# Side-chain swaps in a nanobody against NrdI

The target is protein NrdI from Rhizobium etli: MGLIVYYSSRSENTHRFVARLGLRAARIPASGADAFHIREPFVLVVPTYSSGDGKGAVPKQVIRCLNDAENRKHIRGVIAAGNSNFGETYGLAGDVISRKCQVPYLYRFELMGTEEDVANVKHGMERFWTREQL

The starting nanobody, numbered sequentially along its chain: EVQLVESGGGVVQPGGSLRLSCAASGFTFSIWHMYWYRQAAGIERELIASINSDGGTKYVDSVKGRFTISRDNSENTMYLQMNSLRAEDTGLYYCARNVMWFQSGPGKYLYWGQGTLVTVSS

This is the structural model for those sequences.
Amino acid sequence: MGLIVYYSSRSENTHRFVARLGLRAARIPASGADAFHIREPFVLVVPTYSSGDGKGAVPKQVIRCLNDAENRKHIRGVIAAGNSNFGETYGLAGDVISRKCQVPYLYRFELMGTEEDVANVKHGMERFWTREQL
Amino acid sequence: EVQLVESGGGVVQPGGSLRLSCAASGFTFSIWHMYWYRQAAGIERELIASINSDGGTKYVDSVKGRFTISRDNSENTMYLQMNSLRAEDTGLYYCARNVMWFQSGPGKYLYWGQGTLVTVSS
Repeated sequence: MGLIVYYSSRSENTHRFVARLGLRAARIPASGADAFHIREPFVLVVPTYSSGDGKGAVPKQVIRCLNDAENRKHIRGVIAAGNSNFGETYGLAGDVISRKCQVPYLYRFELMGTEEDVANVKHGMERFWTREQL
Repeated sequence: EVQLVESGGGVVQPGGSLRLSCAASGFTFSIWHMYWYRQAAGIERELIASINSDGGTKYVDSVKGRFTISRDNSENTMYLQMNSLRAEDTGLYYCARNVMWFQSGPGKYLYWGQGTLVTVSS
């Protein structure tokens, strides 16, 4: 159906979440030396970074990926990982990407997500891709 | 940015009718479920009607049969036709949209309009 594209830091929290979905996925490289090309519609799963003031919420690896217009034209939605201890900046990367790429903010979850988060995203992804194929 | 702007409120007598509008911008309106809420003085906002992106509707019992929610995706506008108005329908009426698309019903986090006042009095 559709592709999940994600970035995950050394904590691997986002990777563990994506693995539990059991959906087709591609991981954004940590290094800029490797070419990373996306040629089909995708949903982005992105962790949120915080510097205490909300700046730099989107990982630079994700920014590099989306600065390539041939990748960016395929994004269809965004899911953000966060930490509720951030308060107002919880999941801020989802807001930033949703606004700049003009795609819906689909879901947010804490750290590596709960069983409920996995179930909600699985169900939501099925609904989402059915609609996108129209 | 997501914007929702309600209009059409006013003063009417019991038994009268009003049609509210919610003009939406800053997002792809046609793919979102939309909601009408109302708030009487001293009470929390309450959901009164919903309309799915595909046009399916739901109503709370207190307005069922009297209110009709509709949408025009080509105009990015949702409507609430209110008939047989009663004094207890007095309040601020808000349109709302979920922040997150995967939320299937009205969620905890919503975007709101500014509200439009409906006053039903003789």

All structures and binding effects here are computed predictions, so experiments could tell a different story.

## The CDR3 loop and neighbouring CDR1

What happens with F to Y at position 102 and Y to S at position 109? In the starting design, our first baseline, F102 nestles among target I79, L106, Y107, V121, G124 and M125, with backbone hydrogen bonds to L106 and R127. Binder Y109 grazes target R108.

Prediction: The mutant greatly underperforms in silico and has no reliable placement on the target. The added hydroxyl may suit this greasy pocket poorly, but the two swaps cannot be separated here.

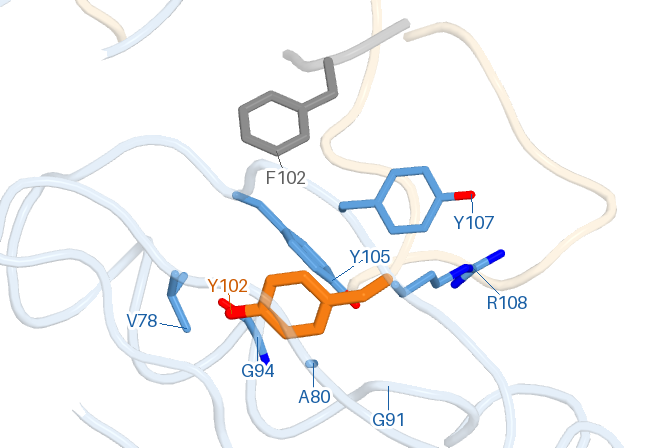
F to Y at position 102, overlaid on the baseline pose near target Y105, Y107 and R108, with the old side chain gray, the new one orange and target residues blue. In every panel, a dashed line is a polar contact in that particular model; the text counts only contacts that most of the models share.

Binder V99 only brushes target Y105. What does V to K at position 99 do?

Prediction: This swap is expected to enhance affinity, and it joins the baseline. K99 forms a salt bridge with target D95 and rests against Y105. These gains probably outweigh repulsion from the target's nearby R108.

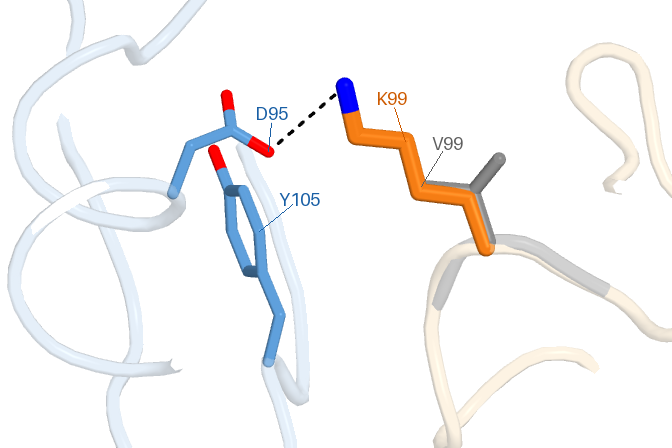
V to K at position 99, with target D95 and Y105.

How does F to A at position 102 fare, leaving a methyl group where the ring meets target I79, V121, M125 and their neighbours?

Prediction: It underperforms the baseline by a wide margin in silico, and no dependable binding arrangement emerges. Alanine is probably too small to fill the pocket.

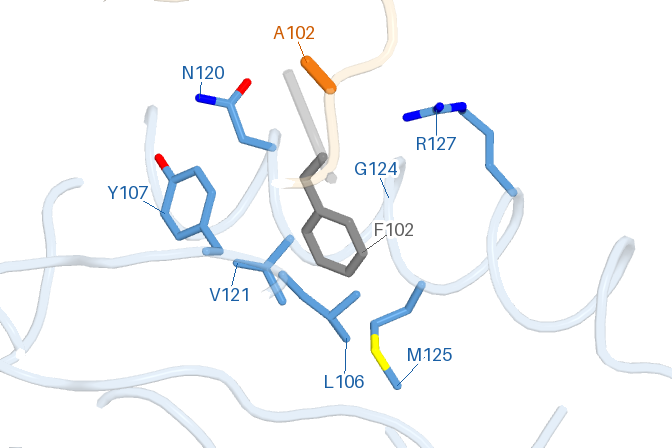
F to A at position 102, overlaid on the baseline pose near target L106, V121 and M125.

What about W to V at position 32 together with F to L at position 102? W32, in CDR1, leans on target P104, while F102 occupies the hydrophobic pocket.

Prediction: The pair is expected to reduce affinity and is dropped. V32 makes no lasting contact. L102 keeps the backbone bond to target L106 but packs against only L106 and G124. The binder shifts: its I31, W101 and Q103 gain target F128, P104 and Y107 respectively, while its K99 leaves Y105 and its W101 leaves R127. Smaller side chains may fit less snugly, though either swap could be responsible.

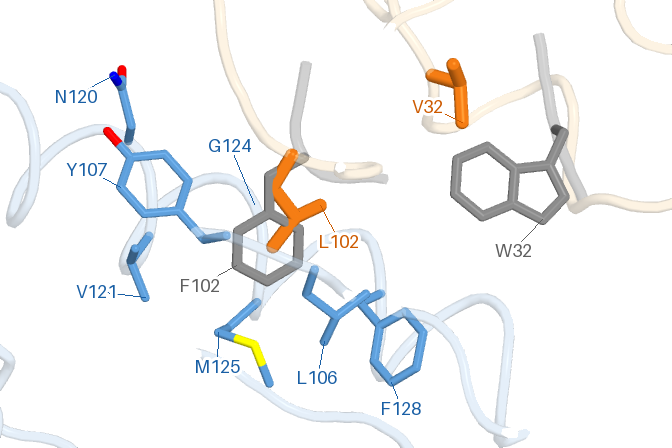
F to L at position 102 and W to V at position 32, with target L106, G124 and F128.

Binder S104 has no stable partner, while Y109 now lies against target R108 and hydrogen-bonds to it. What follows from S to E at position 104 plus Y to Q at position 109?

Prediction: The mutant outperforms the baseline in silico, and both swaps are carried forward. E104 lies along target R127 and forms a salt bridge with it. Q109 keeps the hydrogen bond to target R108 without the packing. The new charge pair is a plausible reason, although this mutant does not isolate it.

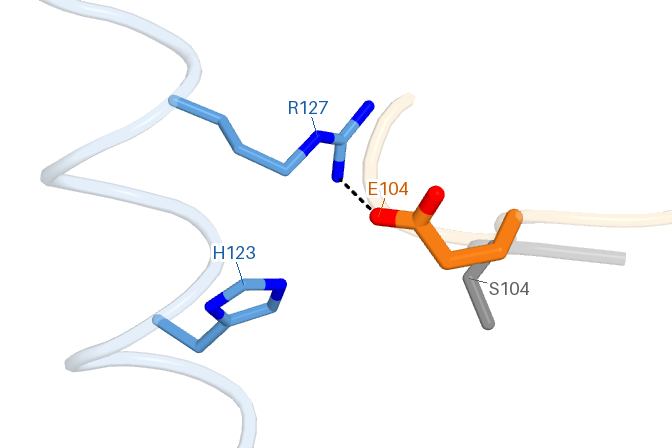
S to E at position 104, with target H123 and R127.

## The target's segment from Y105 to R108

What comes of M to F at position 100 with W to I at position 101? M100 runs along target Y105 through R108. W101 touches target L106, R127, F128 and R131, and its backbone bonds to that of Y105.

Prediction: A large reduction in affinity is expected, so neither swap stays. F100 keeps methionine's partners. I101 packs against only target L106, with backbone bonds to L106 and R127. Nearby contacts rearrange: binder I31 and H33 reach target R127, for example, while binder W32 loses target P104. Removing tryptophan's broad ring is the likelier cause, but the swap at position 100 may contribute.

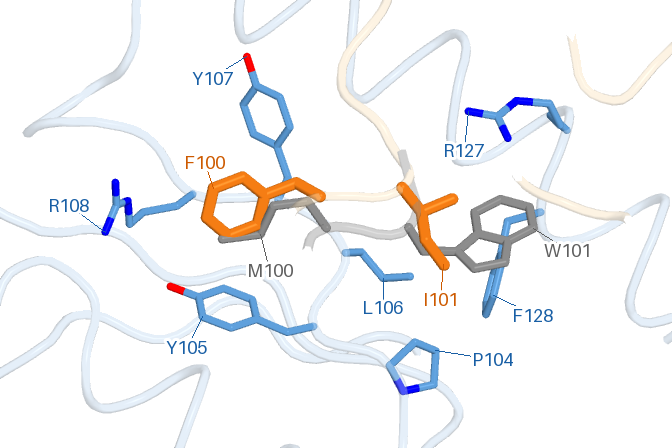
W to I at position 101 and M to F at position 100, with target P104 through R108, R127 and F128.

How does the pocket around binder F102, lined by target I79, L106, V121 and M125, respond to F to N at position 102?

Prediction: The mutant underperforms heavily in silico and cannot be placed with confidence. A short polar amide probably fills too little space and is costly to strip of water among these nonpolar residues.

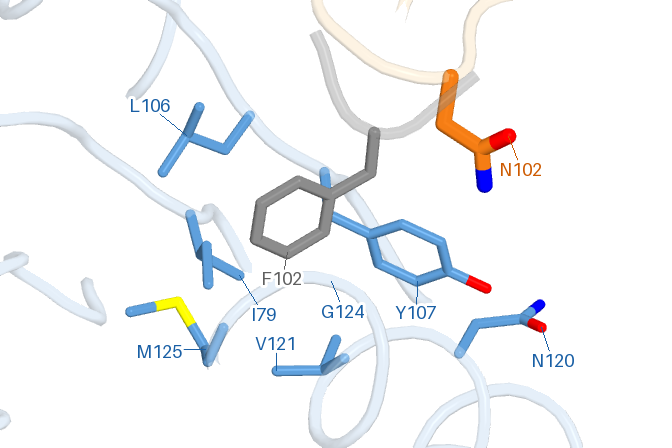
F to N at position 102, with target I79, L106, V121 and M125.

Binder M100 still touches target Y105, L106, Y107 and R108. What is the effect of M to Y at position 100?

Prediction: Enhanced affinity is expected, and Y100 enters the baseline. It keeps packing with target Y105, Y107 and R108, gives up L106, and hydrogen-bonds to R108. Binder Q109 loses its own bond to that arginine, and binder K99 no longer sits near its positive charge. Tyrosine may suit this spot because it offers a broad face and a polar tip together.

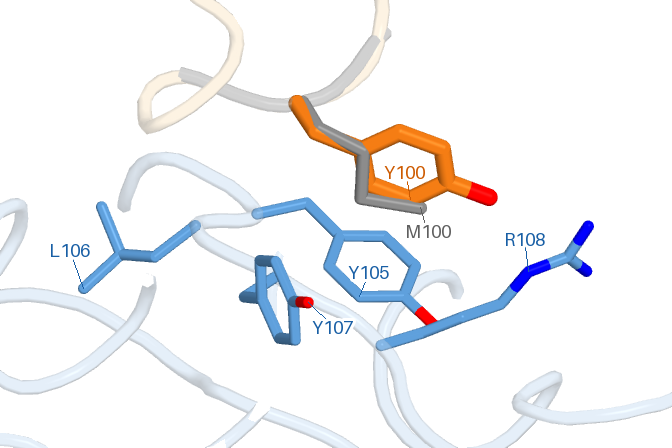
M to Y at position 100, with target Y105 through R108.

With that ring against target Y105, Y107 and R108, what does Y to Q at position 100 bring?

Prediction: This swap is expected to reduce affinity sharply. Q100 touches target Y105, L106 and Y107 but loses both the packing and the hydrogen bond with R108. Binder Q109 regains its bond to the arginine, which apparently cannot make up for the missing ring.

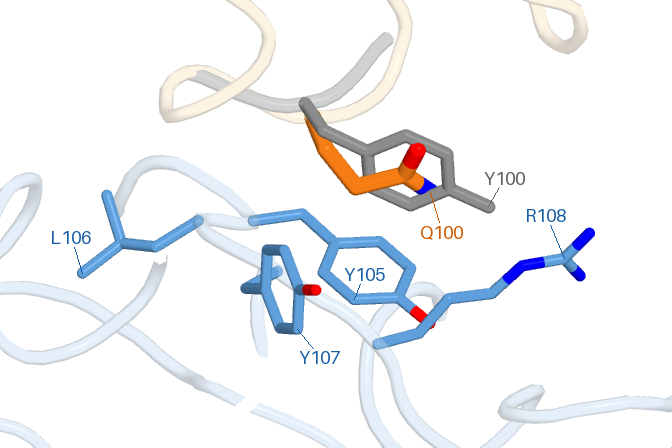
Y to Q at position 100, with target Y105 through R108.

## Charged residues around the site

In CDR2, binder S53 just reaches target R131. What happens with S to Q at position 53?

Prediction: The mutant performs about the same in silico, so S53 stays. The longer Q53 settles against target R131, but this contact may be too peripheral to matter.

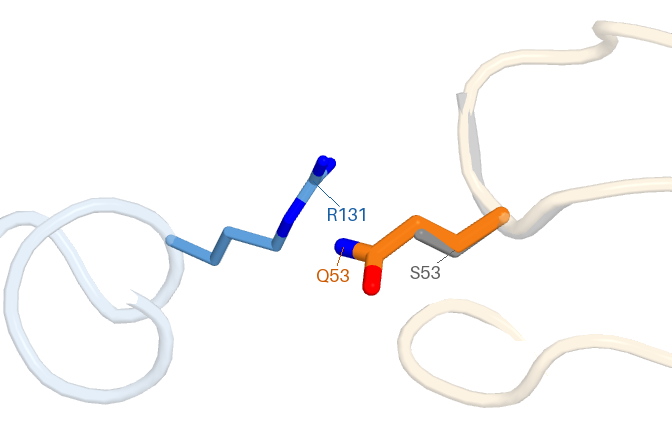
S to Q at position 53, with target R131.

Binder K99 pairs with target D95 and rests on Y105. How does K to P at position 99 compare?

Prediction: Affinity is expected to be much reduced. P99 has no salt bridge and scarcely meets target Y105, and binder E104 loses a hydrogen bond it makes to target H123 in the baseline. The missing charge probably matters, and proline's rigid backbone may also distort the loop.

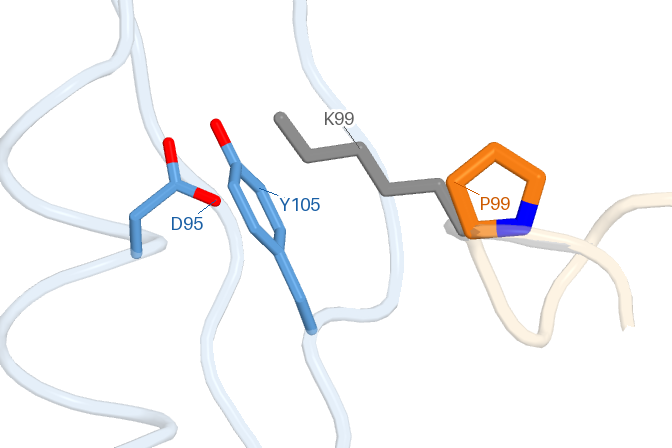
K to P at position 99, with target D95 and Y105.

Binder Y100 contacts two target tyrosines and the positively charged R108. What if it becomes an acid, through Y to D at position 100?

Prediction: In silico, the mutant underperforms severely and finds no convincing position on the target. Opposite charge alone seems insufficient. Like glutamine, aspartate lacks the nonpolar surface that methionine and tyrosine offer here.

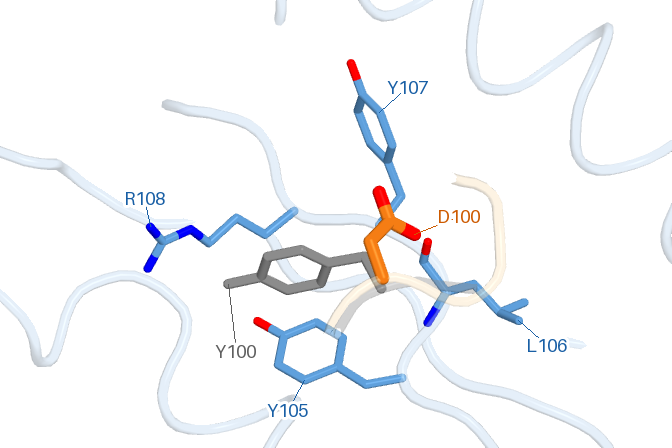
Y to D at position 100, overlaid on the baseline pose near target Y105 through R108.

Binder E104 hydrogen-bonds to target H123 and forms a salt bridge with R127. What does Y bring in its place, with E to Y at position 104?

Prediction: The swap is expected to reduce affinity, and E104 remains. Y104 holds no persistent contact, although binder F102 picks up target F128. Since serine also lacks a partner here, the acid's charge is probably what engages this helix.

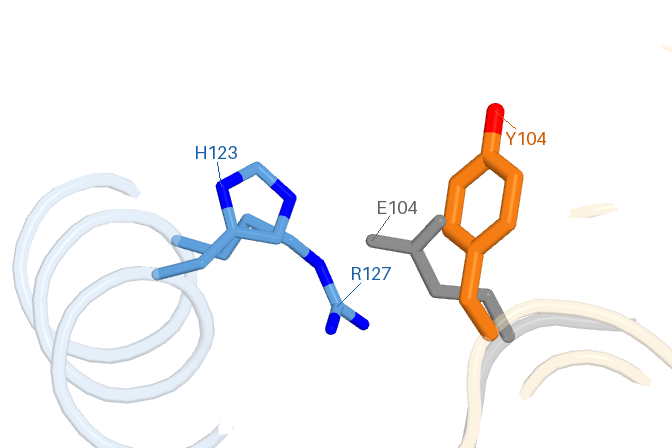
E to Y at position 104, with target H123 and R127.

## The pocket and the CDR1 edge

What does F to Y at position 102 do on its own? F102 sits among target I79, L106, Y107, V121, G124 and M125, with backbone bonds to L106 and R127.

Prediction: The mutant greatly underperforms in silico. Y102 keeps most contacts, but trades packing against target M125 for a hydrogen bond to its backbone and loses the bond to R127. Such modest changes do not fully explain so large a drop. Burying a hydroxyl in a tight, nonpolar pocket may cost more than the new bond returns.

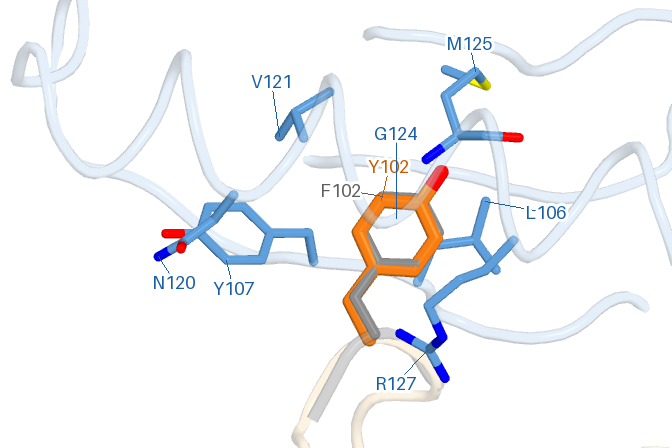
F to Y at position 102, with target L106, V121, M125 and R127.

In CDR1, binder G26 makes glancing contact with target Q102. What results from G to N at position 26?

Prediction: Expected affinity is essentially unchanged, and G26 is kept. N26 also only skims target Q102, which suggests that this position contributes little.

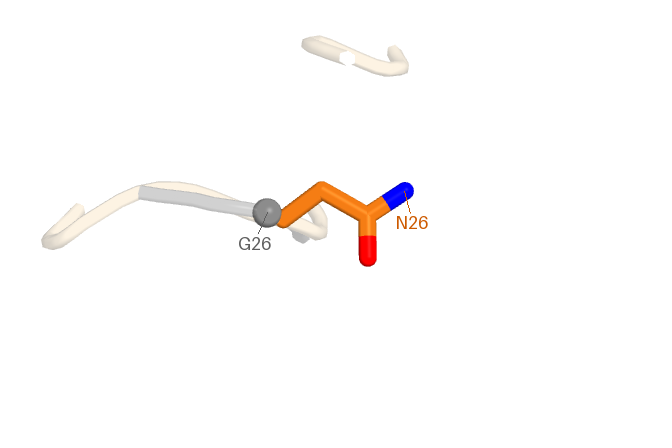
G to N at position 26, with no target residue near enough to be drawn.

## The whole interface

The best design carries V to K at position 99, M to Y at position 100, S to E at position 104 and Y to Q at position 109. It far outperforms the start in silico, and its interface is predicted with confidence.

Its sequence: EVQLVESGGGVVQPGGSLRLSCAASGFTFSIWHMYWYRQAAGIERELIASINSDGGTKYVDSVKGRFTISRDNSENTMYLQMNSLRAEDTGLYYCARNKYWFQEGPGKQLYWGQGTLVTVSS

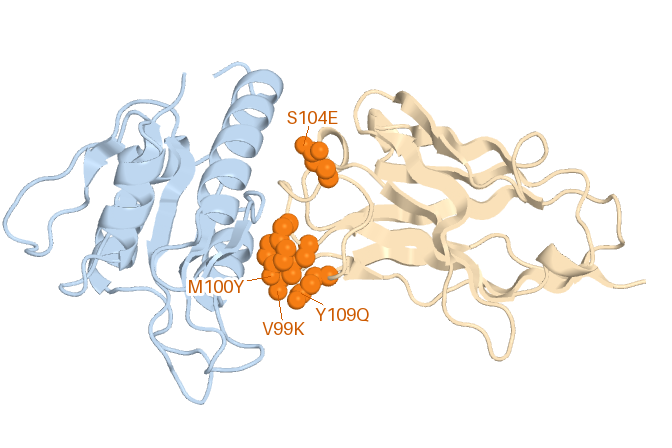
The final complex, with the target pale blue, the binder pale orange and side chains that differ from the start as orange spheres.

The predictions favor a binder whose CDR3 pairs its backbone with target Y105 and L106 and presents three aromatic residues in a row. Position 100 does best with tyrosine, which packs along the target and hydrogen-bonds to its R108. W101 spreads across target P104, L106, R127, F128 and R131, though its importance is inferred from contacts and a double swap. Position 102 prefers phenylalanine, large and nonpolar, for the hydrophobic pocket.

On either side of this core, the predictions favor complementary charges: lysine at 99 for target D95, and glutamate at 104 for target R127 and H123. Further modelled support comes from binder S30 and I31 on target R131, binder W32 on target P104, and a salt bridge from framework E1 to target R99. The swaps at binder positions 26 and 53 make little difference, and the separate effect of Q109 is unknown.

What the predictions disfavor is a smaller or more polar side chain at 102, even one added hydroxyl, along with glutamine or aspartate at 100, proline at 99, and the loss of either flanking charge.